# Mutational analysis of a minibinder against a ParB/Sulfiredoxin domain-containing protein

The target was a ParB/Sulfiredoxin domain-containing protein from Streptomyces.

Target sequence: MNNQRTMSLAKLLREFAPVEQLQTPGHSWDTEAAWLKTNHPRRLARVRRSIERLGIEDPIQLCYGHPDCGTERHVVDGHHRIVIARDLGIKRLPVGDAWAPGADWFMGASDQLGDDPEEATP

Starting binder sequence: MKIYVSGKDLPKDAKSAVFVLDDNDNIIDAKEADEEVDDSSLSELLSKVSYFLIISFYKRFFG

Co-folded model of the target and the binder:
Amino acid sequence: MNNQRTMSLAKLLREFAPVEQLQTPGHSWDTEAAWLKTNHPRRLARVRRSIERLGIEDPIQLCYGHPDCGTERHVVDGHHRIVIARDLGIKRLPVGDAWAPGADWFMGASDQLGDDPEEATP
Amino acid sequence: MKIYVSGKDLPKDAKSAVFVLDDNDNIIDAKEADEEVDDSSLSELLSKVSYFLIISFYKRFFG
């Protein structure tokens, strides 16, 4: 039930910062959008095309300010998707808790433990 | 300052990267690494930036 949540874009933009805001006072979602459009124009175009074809399939990964991350609420993965969603007028986005116990969207090797320490795969 | 991190030390399907830090240990850039730049490693980067922020910035620059 709560594993495949959605969140309104408006709430996401209000409550979660782009990660750069954590180190650049005054950085906003408008500043982030401009930065991505200047520095990653081709990647934004690819993300837009994917969203136009398939919708947003991969949830936005959020940090809720967990003690282990040592940071305030921010977006962990999905800055490009958020900027495109805003440009396209998409009102709700799939979201996840990036650091929830058992999270598998971007699993660290130690947490998953296919127990690959002995596998030594390049 | 530049710190090389192998993609095998990052989550699955990650590209190897060079992280550029300023004097306050903020990650200000990251670029795909074609080859090792120096002896720096993930443990050196972790001494300066939490793993969670490393991932967030990696995804901002690459994903």

All structures and binding changes described here were predicted computationally, and none was observed experimentally.

## P11N and R60Q

Binder P11 rested against target F106, while binder R60, in helix 2, packed against target V19 and W35 and formed salt bridges with E20 and E32. The model suggested that P11N with R60Q left affinity far lower than before. No reliable binding mode emerged. Neutral glutamine cannot form those salt bridges, a likely cause, although P11N may have contributed. The starting sequence remained the working design.

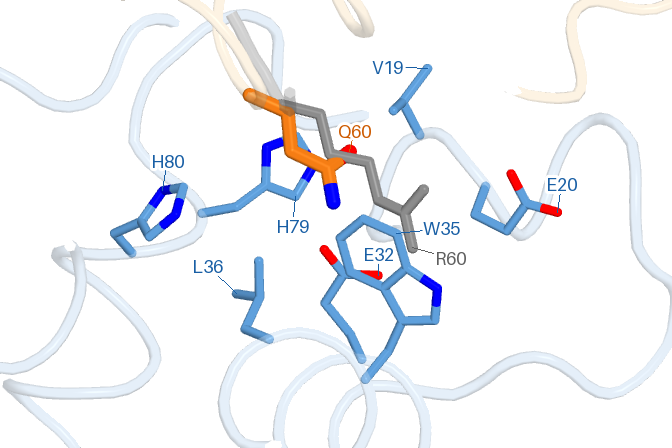
R60Q overlaid on the earlier pose, with the old side chain gray, the new one orange and target residues, including E20, E32 and W35, blue. Each close-up shows one of several predicted models, with close polar atoms joined by dashes; the text counts only contacts that most of the models share.

## Y51Q and K59N

In binder helix 2, Y51 had no stable contact, whereas K59 touched target F106 and paired with D77. When Y51Q and K59N were introduced, the predicted complex was tighter, and this candidate became the working design. N59 hydrogen-bonded to the target V76 backbone and packed against D77 and W105, while binder Q51 grazed target F106 and M107. The backbone bond may have offset the lost salt bridge.

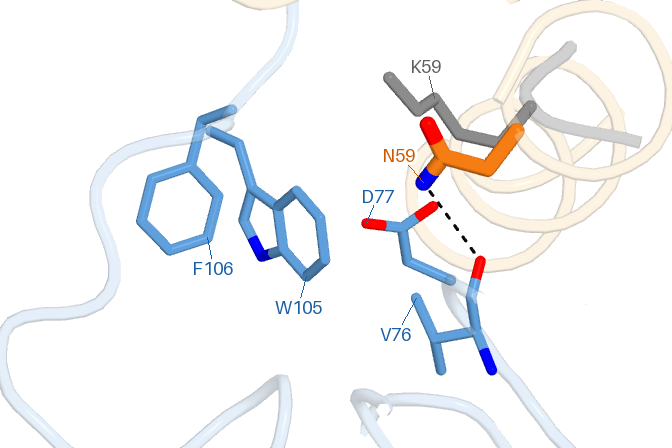
K59N beside target V76, D77, W105 and F106.

## N26D, E32A, L53A and F61I

Binder N26 lay against target Q23, and binder E32 and L53 brushed target R43 and L22, respectively. Binder F61 met target W35 and bonded through its backbone to R43. For these four mutations, predicted binding was lower, and they were discarded. D26 hardly reached Q23, neither alanine held a contact, and I61 met target H40 instead of W35. Lost aromatic packing was one plausible contributor.

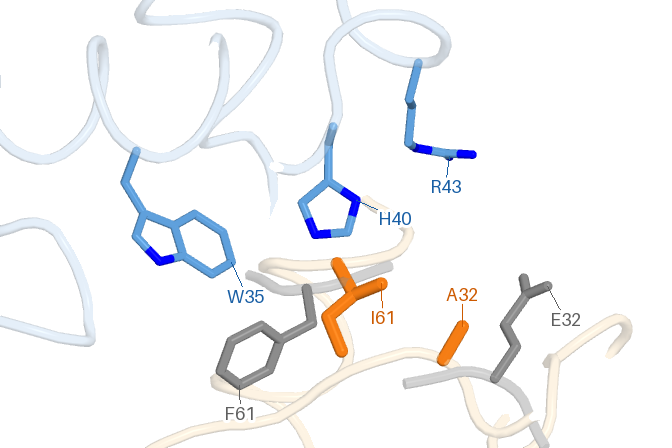
F61I and E32A with target W35, H40 and R43.

## K8E and R60T

Here K8E changed a binder loop residue with no stable contact, and R60T removed the arginine bridging target E20 and E32. Modelled binding was greatly diminished, and neither was kept. The candidate could not be placed reliably. Loss of the arginine's charge and reach again offered a likely explanation.

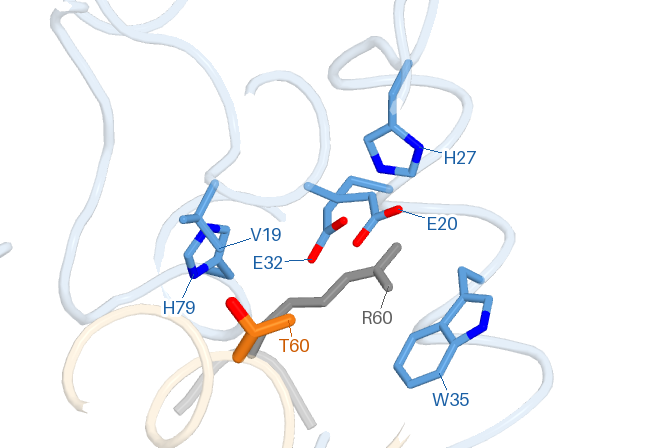
R60T among target V19, E20, E32 and W35.

## I3F, D9Y, E36P and F57M

Binder I3 and E36 lacked stable contacts, D9 shared a backbone hydrogen bond with target G108, and binder F57 covered target V19, E20 and Q23. With these mutations, the binder was predicted to grip the target better, and all four were carried forward. M57 retained only V19, binder Y9 grazed target L113, and binder F3 and P36 remained unengaged. Elsewhere, packing against target M107 gave way to contacts of binder L42 and L46 with target L113. The mutated residues' own contacts did not explain the gain.

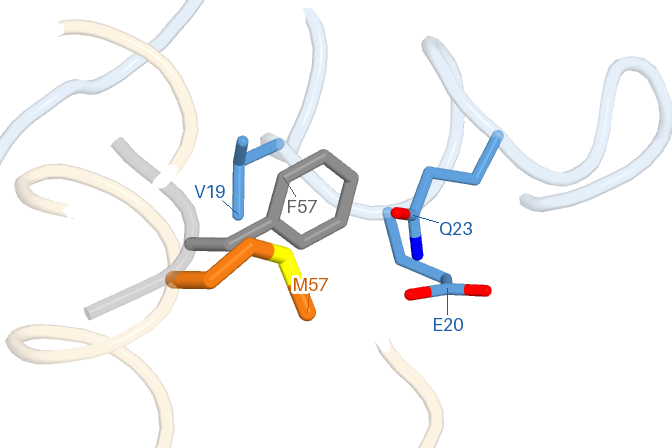
F57M beside target V19, E20 and Q23.

## K8Y and I27S

In the binder's loops, K8 had no lasting partner, and the I27 backbone hydrogen-bonded to target Q23. The model suggested that K8Y with I27S left affinity much lower, so both were dropped. No dependable pose was found. Serine can make the same backbone bond, so isoleucine may have supported the loop's shape, though an effect of K8Y could not be excluded.

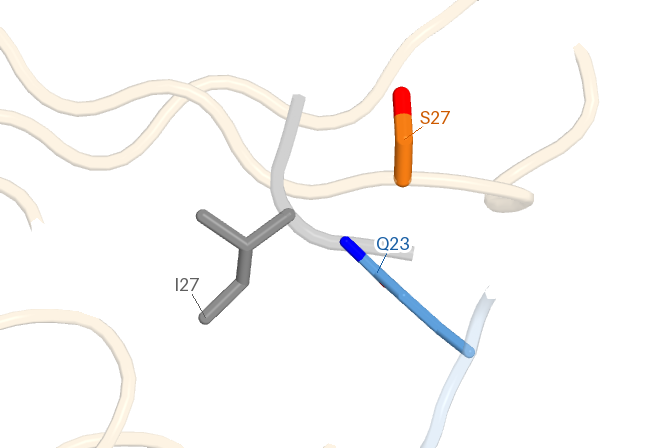
I27S near target Q23.

## L53F and S56A

Binder L53 only skimmed target V19, L22 and Q23, while binder S56 touched V19 and hydrogen-bonded to target H74. When L53F and S56A were introduced, the modelled complex was tighter, and both entered the working design. F53 packed against all three residues that leucine had skimmed, and A56 sat against target V19 and V76. Fuller nonpolar packing probably outweighed the lost hydrogen bond.

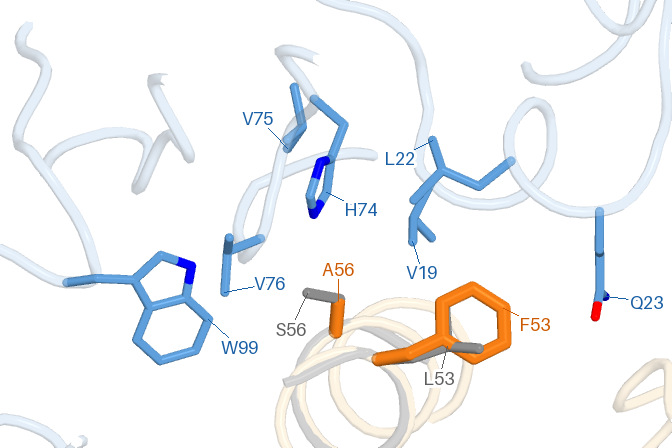
S56A and L53F with target V19, L22, Q23, H74 and V76.

## L42M, F53Y, N59L and F61D

Binder L42 contacted target L113, and binder F53 covered target V19, L22 and Q23. Binder N59 bonded to the target V76 backbone, and binder F61 engaged target W35 and H40. For this candidate, computed binding was far lower, and it was rejected. Y53 gained a hydrogen bond to Q23, but M42 disengaged, L59 lost the V76 bond and D61 lost W35. The pose also shifted, and binder R60 no longer packed against target E20 and E32, suggesting broad disruption that no single mutation could be blamed for.

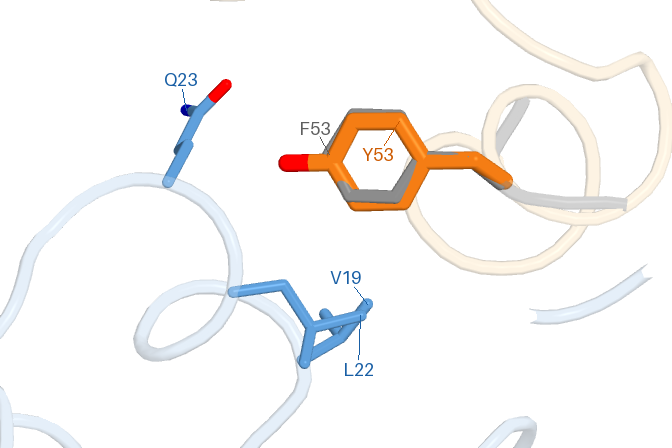
F53Y beside target V19, L22 and Q23.

## L10I and A56E

Here L10I altered a binder residue in slight contact with target M107, and A56E replaced the alanine facing target V19 and V76. Predicted binding was sharply diminished, and the working design stood. The complex had no reliable pose. A site that had accepted serine and alanine probably could not bury a larger, charged glutamate, although L10I was not tested separately.

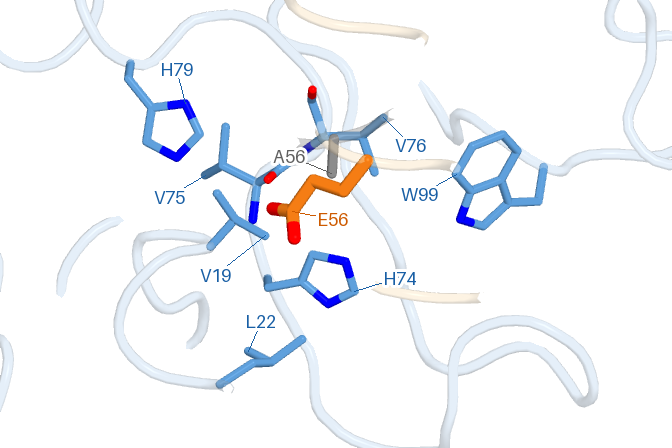
A56E overlaid on the earlier pose, among target V19, L22, H74 and V76.

## L46E and F52H

Binder L46, in helix 1, packed against target L113, and binder F52 sat among target H66, D68, C69, W99 and A109. With L46E and F52H, the binder was expected to grip the target worse, and the pair was set aside. E46 held no contact, while H52 lost A109 but hydrogen-bonded to H66. Replacing a leucine–leucine contact with a charge may have been costly.

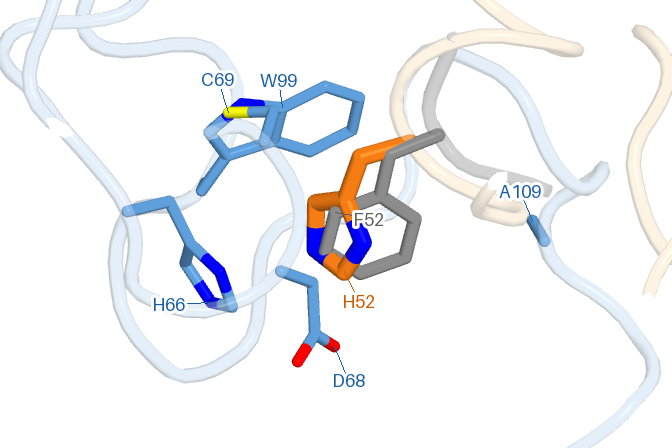
F52H among target H66, D68, C69, W99 and A109.

## N26K and F52H

Binder N26 rested on target Q23, and binder F52 occupied the site around target H66 and W99. The model suggested that N26K with F52H left affinity higher than before, and both were adopted. K26 kept Q23 and added a salt bridge to target E20 and a hydrogen bond to T24. H52 again bonded to H66 and also reached target F106. Because F52H appeared in both this candidate and the preceding one, the difference pointed to its partner mutations, with lysine plausibly suiting the acidic E20.

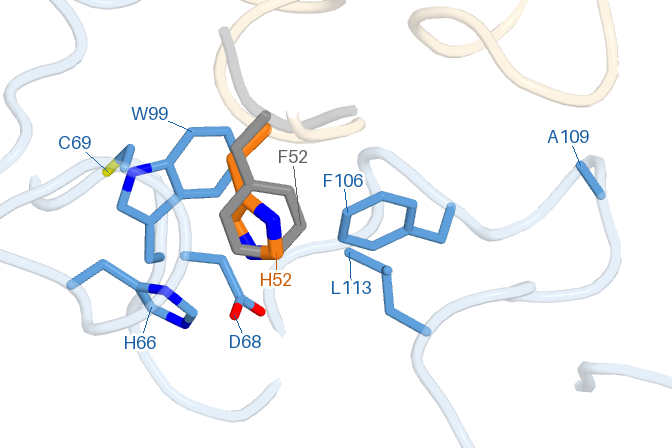
F52H with target H66, D68, C69, W99 and F106.

## H52L and N59H

Binder H52 hydrogen-bonded to target H66, and binder N59 to the target V76 backbone. When H52L and N59H were introduced, the predicted complex was weaker, and neither was retained. L52 preserved most packing but lost the H66 bond and target F106, while H59 bonded to target D77 instead of V76. Either original hydrogen bond may have mattered more than the replacement contacts.

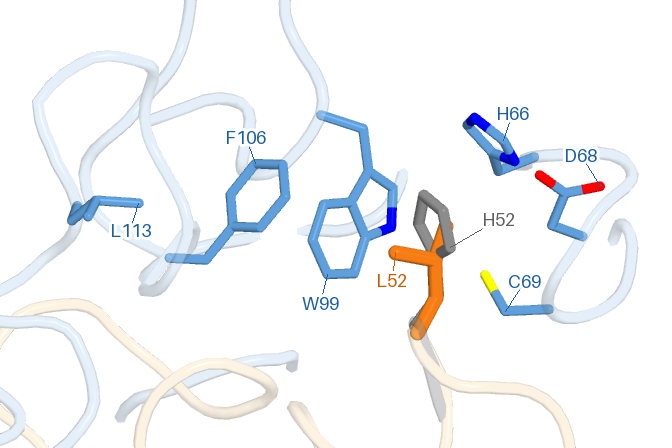
H52L among target H66, D68, C69, W99 and F106.

## I27G and Q51N

The binder I27 backbone bonded to target Q23, and binder Q51 lay against target F106. For I27G with Q51N, modelled binding was much lower, and the candidate was discarded. Its placement was too uncertain to assign contacts. Glycine may have loosened the loop, consistent with the earlier I27S candidate, and asparagine may have been too short at position 51.

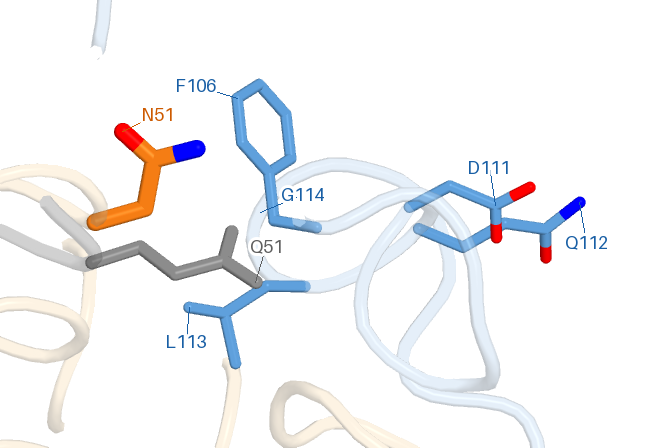
Q51N near target F106, Q112 and L113.

## K26T and R60H

Here K26T and R60H replaced two binder residues that paired with target E20, the arginine also pairing with target E32. Computed binding was severely diminished, and both were rejected. In a shifted pose, T26 kept only target Q23, and H60 hydrogen-bonded to E32 while still touching target V19 and W35. The salt bridges were gone, suggesting that packing and a hydrogen bond could not replace charge pairing here.

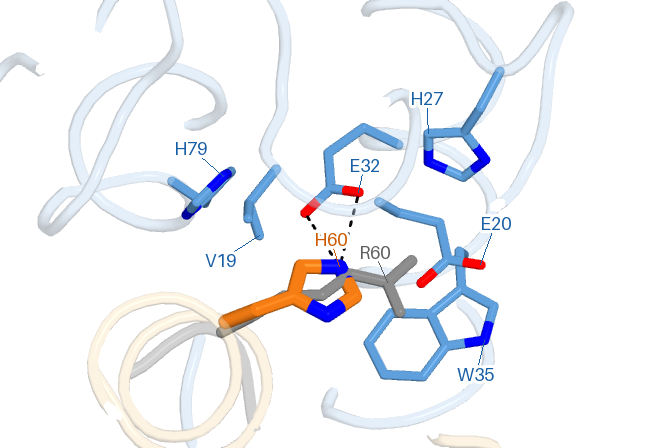
R60H among target V19, E20, E32, W35 and H79.

## S43R and I55A

Binder S43 had no stable contact, while I55 packed against target W99, W105 and F106. With S43R and I55A, the binder was predicted to grip about as well as before, and the working design was unchanged. A55 retained only F106, but the new arginine packed against target L113 and bonded to its backbone, and binder K12 engaged W105. These gains may have balanced the lost hydrophobic surface.

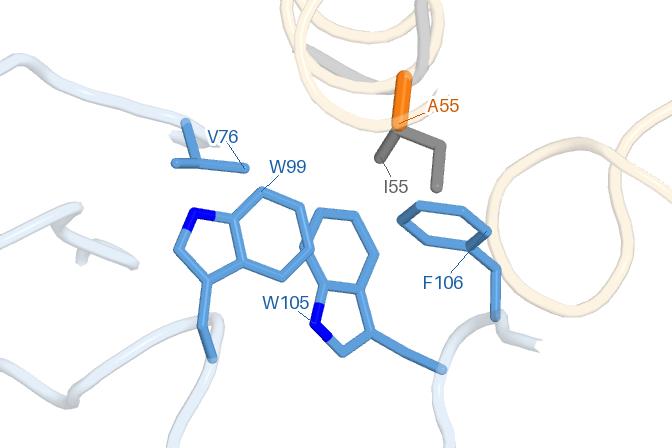
I55A beside target V76, W99, W105 and F106.

## S43K and G63R

Binder S43 was unengaged, and the terminal G63 only brushed target R43, D77 and H80. The model suggested that S43K with G63R raised affinity, and this candidate became the working design. K43 packed against target L113, and R63 formed a salt bridge with D77, despite lying near the like charge of target R81. Binder K12 and Q51 also gained bonds to the target backbone at W105 and M107, respectively. Renewed charge pairing with D77 probably helped, although neither mutation was isolated.

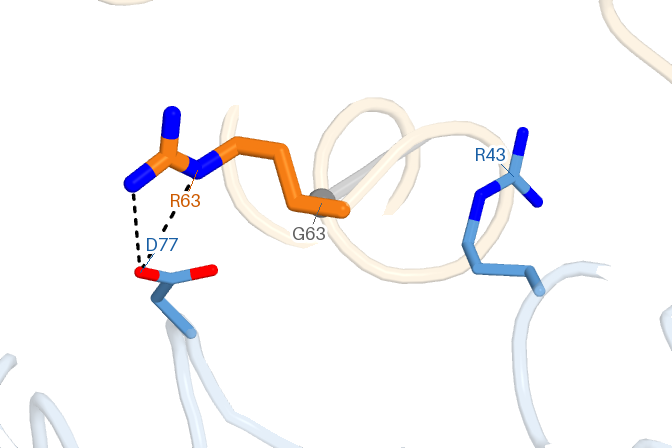
G63R with target R43 and D77.

## K12I, H52A, I55V and F61I

Binder K12 shared a backbone bond with target W105, and binder H52 contacted target H66, D68, C69 and W99. Binder I55 covered target W99, W105 and F106, and binder F61 met target W35. When all four mutations were introduced, the computed complex was weaker, and none was kept. I12 lost the backbone bond, A52 retained only W99, V55 retained only F106, and I61 made merely glancing contacts. Binder Q51 also lost its bonds to the target backbone. The smaller helix 2 side chains probably left the interface underfilled.

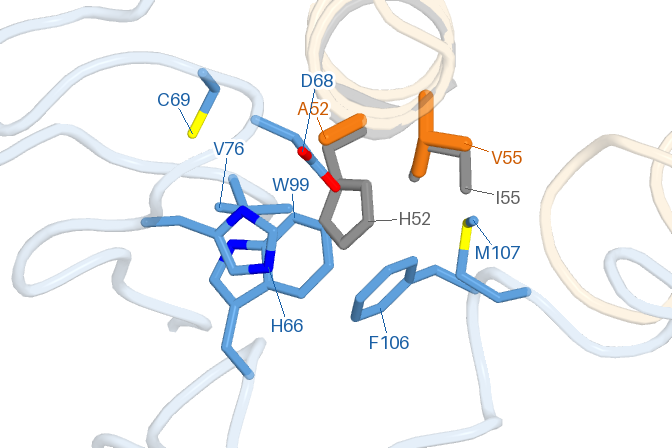
H52A and I55V among target H66, D68, C69, W99 and F106.

## Q51Y and R63G

Binder Q51 hydrogen-bonded to the backbone of target M107 and A109, and binder R63 paired with target D77. For Q51Y with R63G, predicted binding was lower, and the working design was retained. Y51 lay against target S110 and L113 without those bonds, and G63 gave up the salt bridge. Both polar losses plausibly contributed.

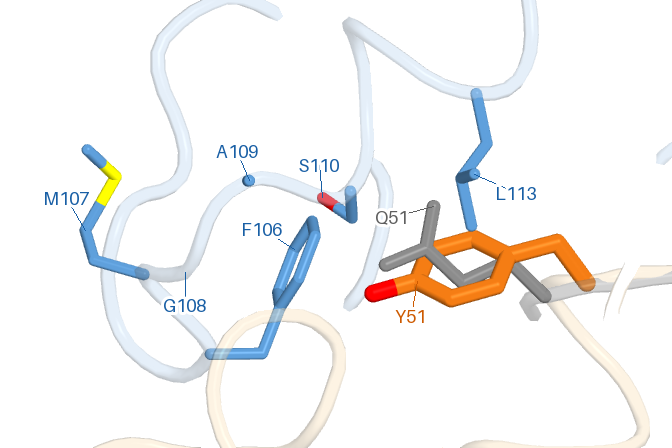
Q51Y near target F106, M107, A109, S110 and L113.

## Final design and target preferences

The best design overall was the candidate that added S43K and G63R. It also carried I3F, D9Y, N26K, E36P, Y51Q, F52H, L53F, S56A, F57M and K59N. Its predicted binding was far better than that of the starting design, and its interface was modelled with confidence.

Final binder sequence: MKFYVSGKYLPKDAKSAVFVLDDNDKIIDAKEADEPVDDSSLKELLSKVSQHFIIAMYNRFFR

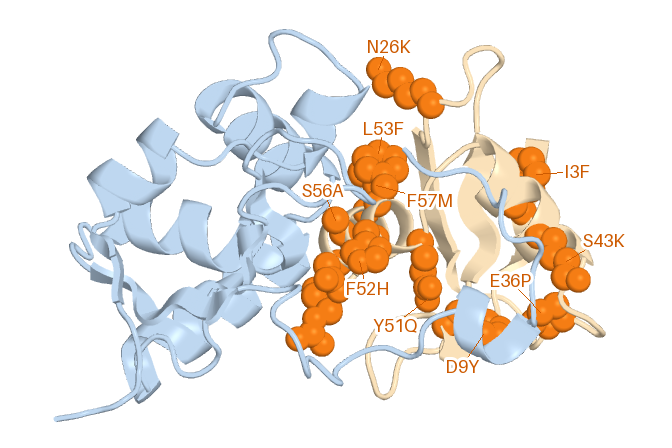
The final complex, with the target pale blue, the binder pale orange and side chains that differ from the start as orange spheres.

The predictions favored an interface carried by binder helix 2, with long, positive side chains facing target acids: R60 toward E20 and E32, supported from the loops by K26 toward E20 and R63 toward D77. They favored aromatic packing by binder F53 near target V19 and L22 and by binder F61 against target W35, together with a small residue at binder position 56. Binder Q51 and N59 supplied amides that bonded to the target backbone, and a ring at binder position 52 filled the site around target H66 and W99. Binder I55 added hydrophobic contact, although alanine was tolerated there alongside S43R.

The predictions argued against replacing binder R60, shrinking I27, placing acids at binder positions 46, 56 or 61, or removing the rings at 52 and 61. Because every candidate combined mutations, these preferences remain inferences about individual positions.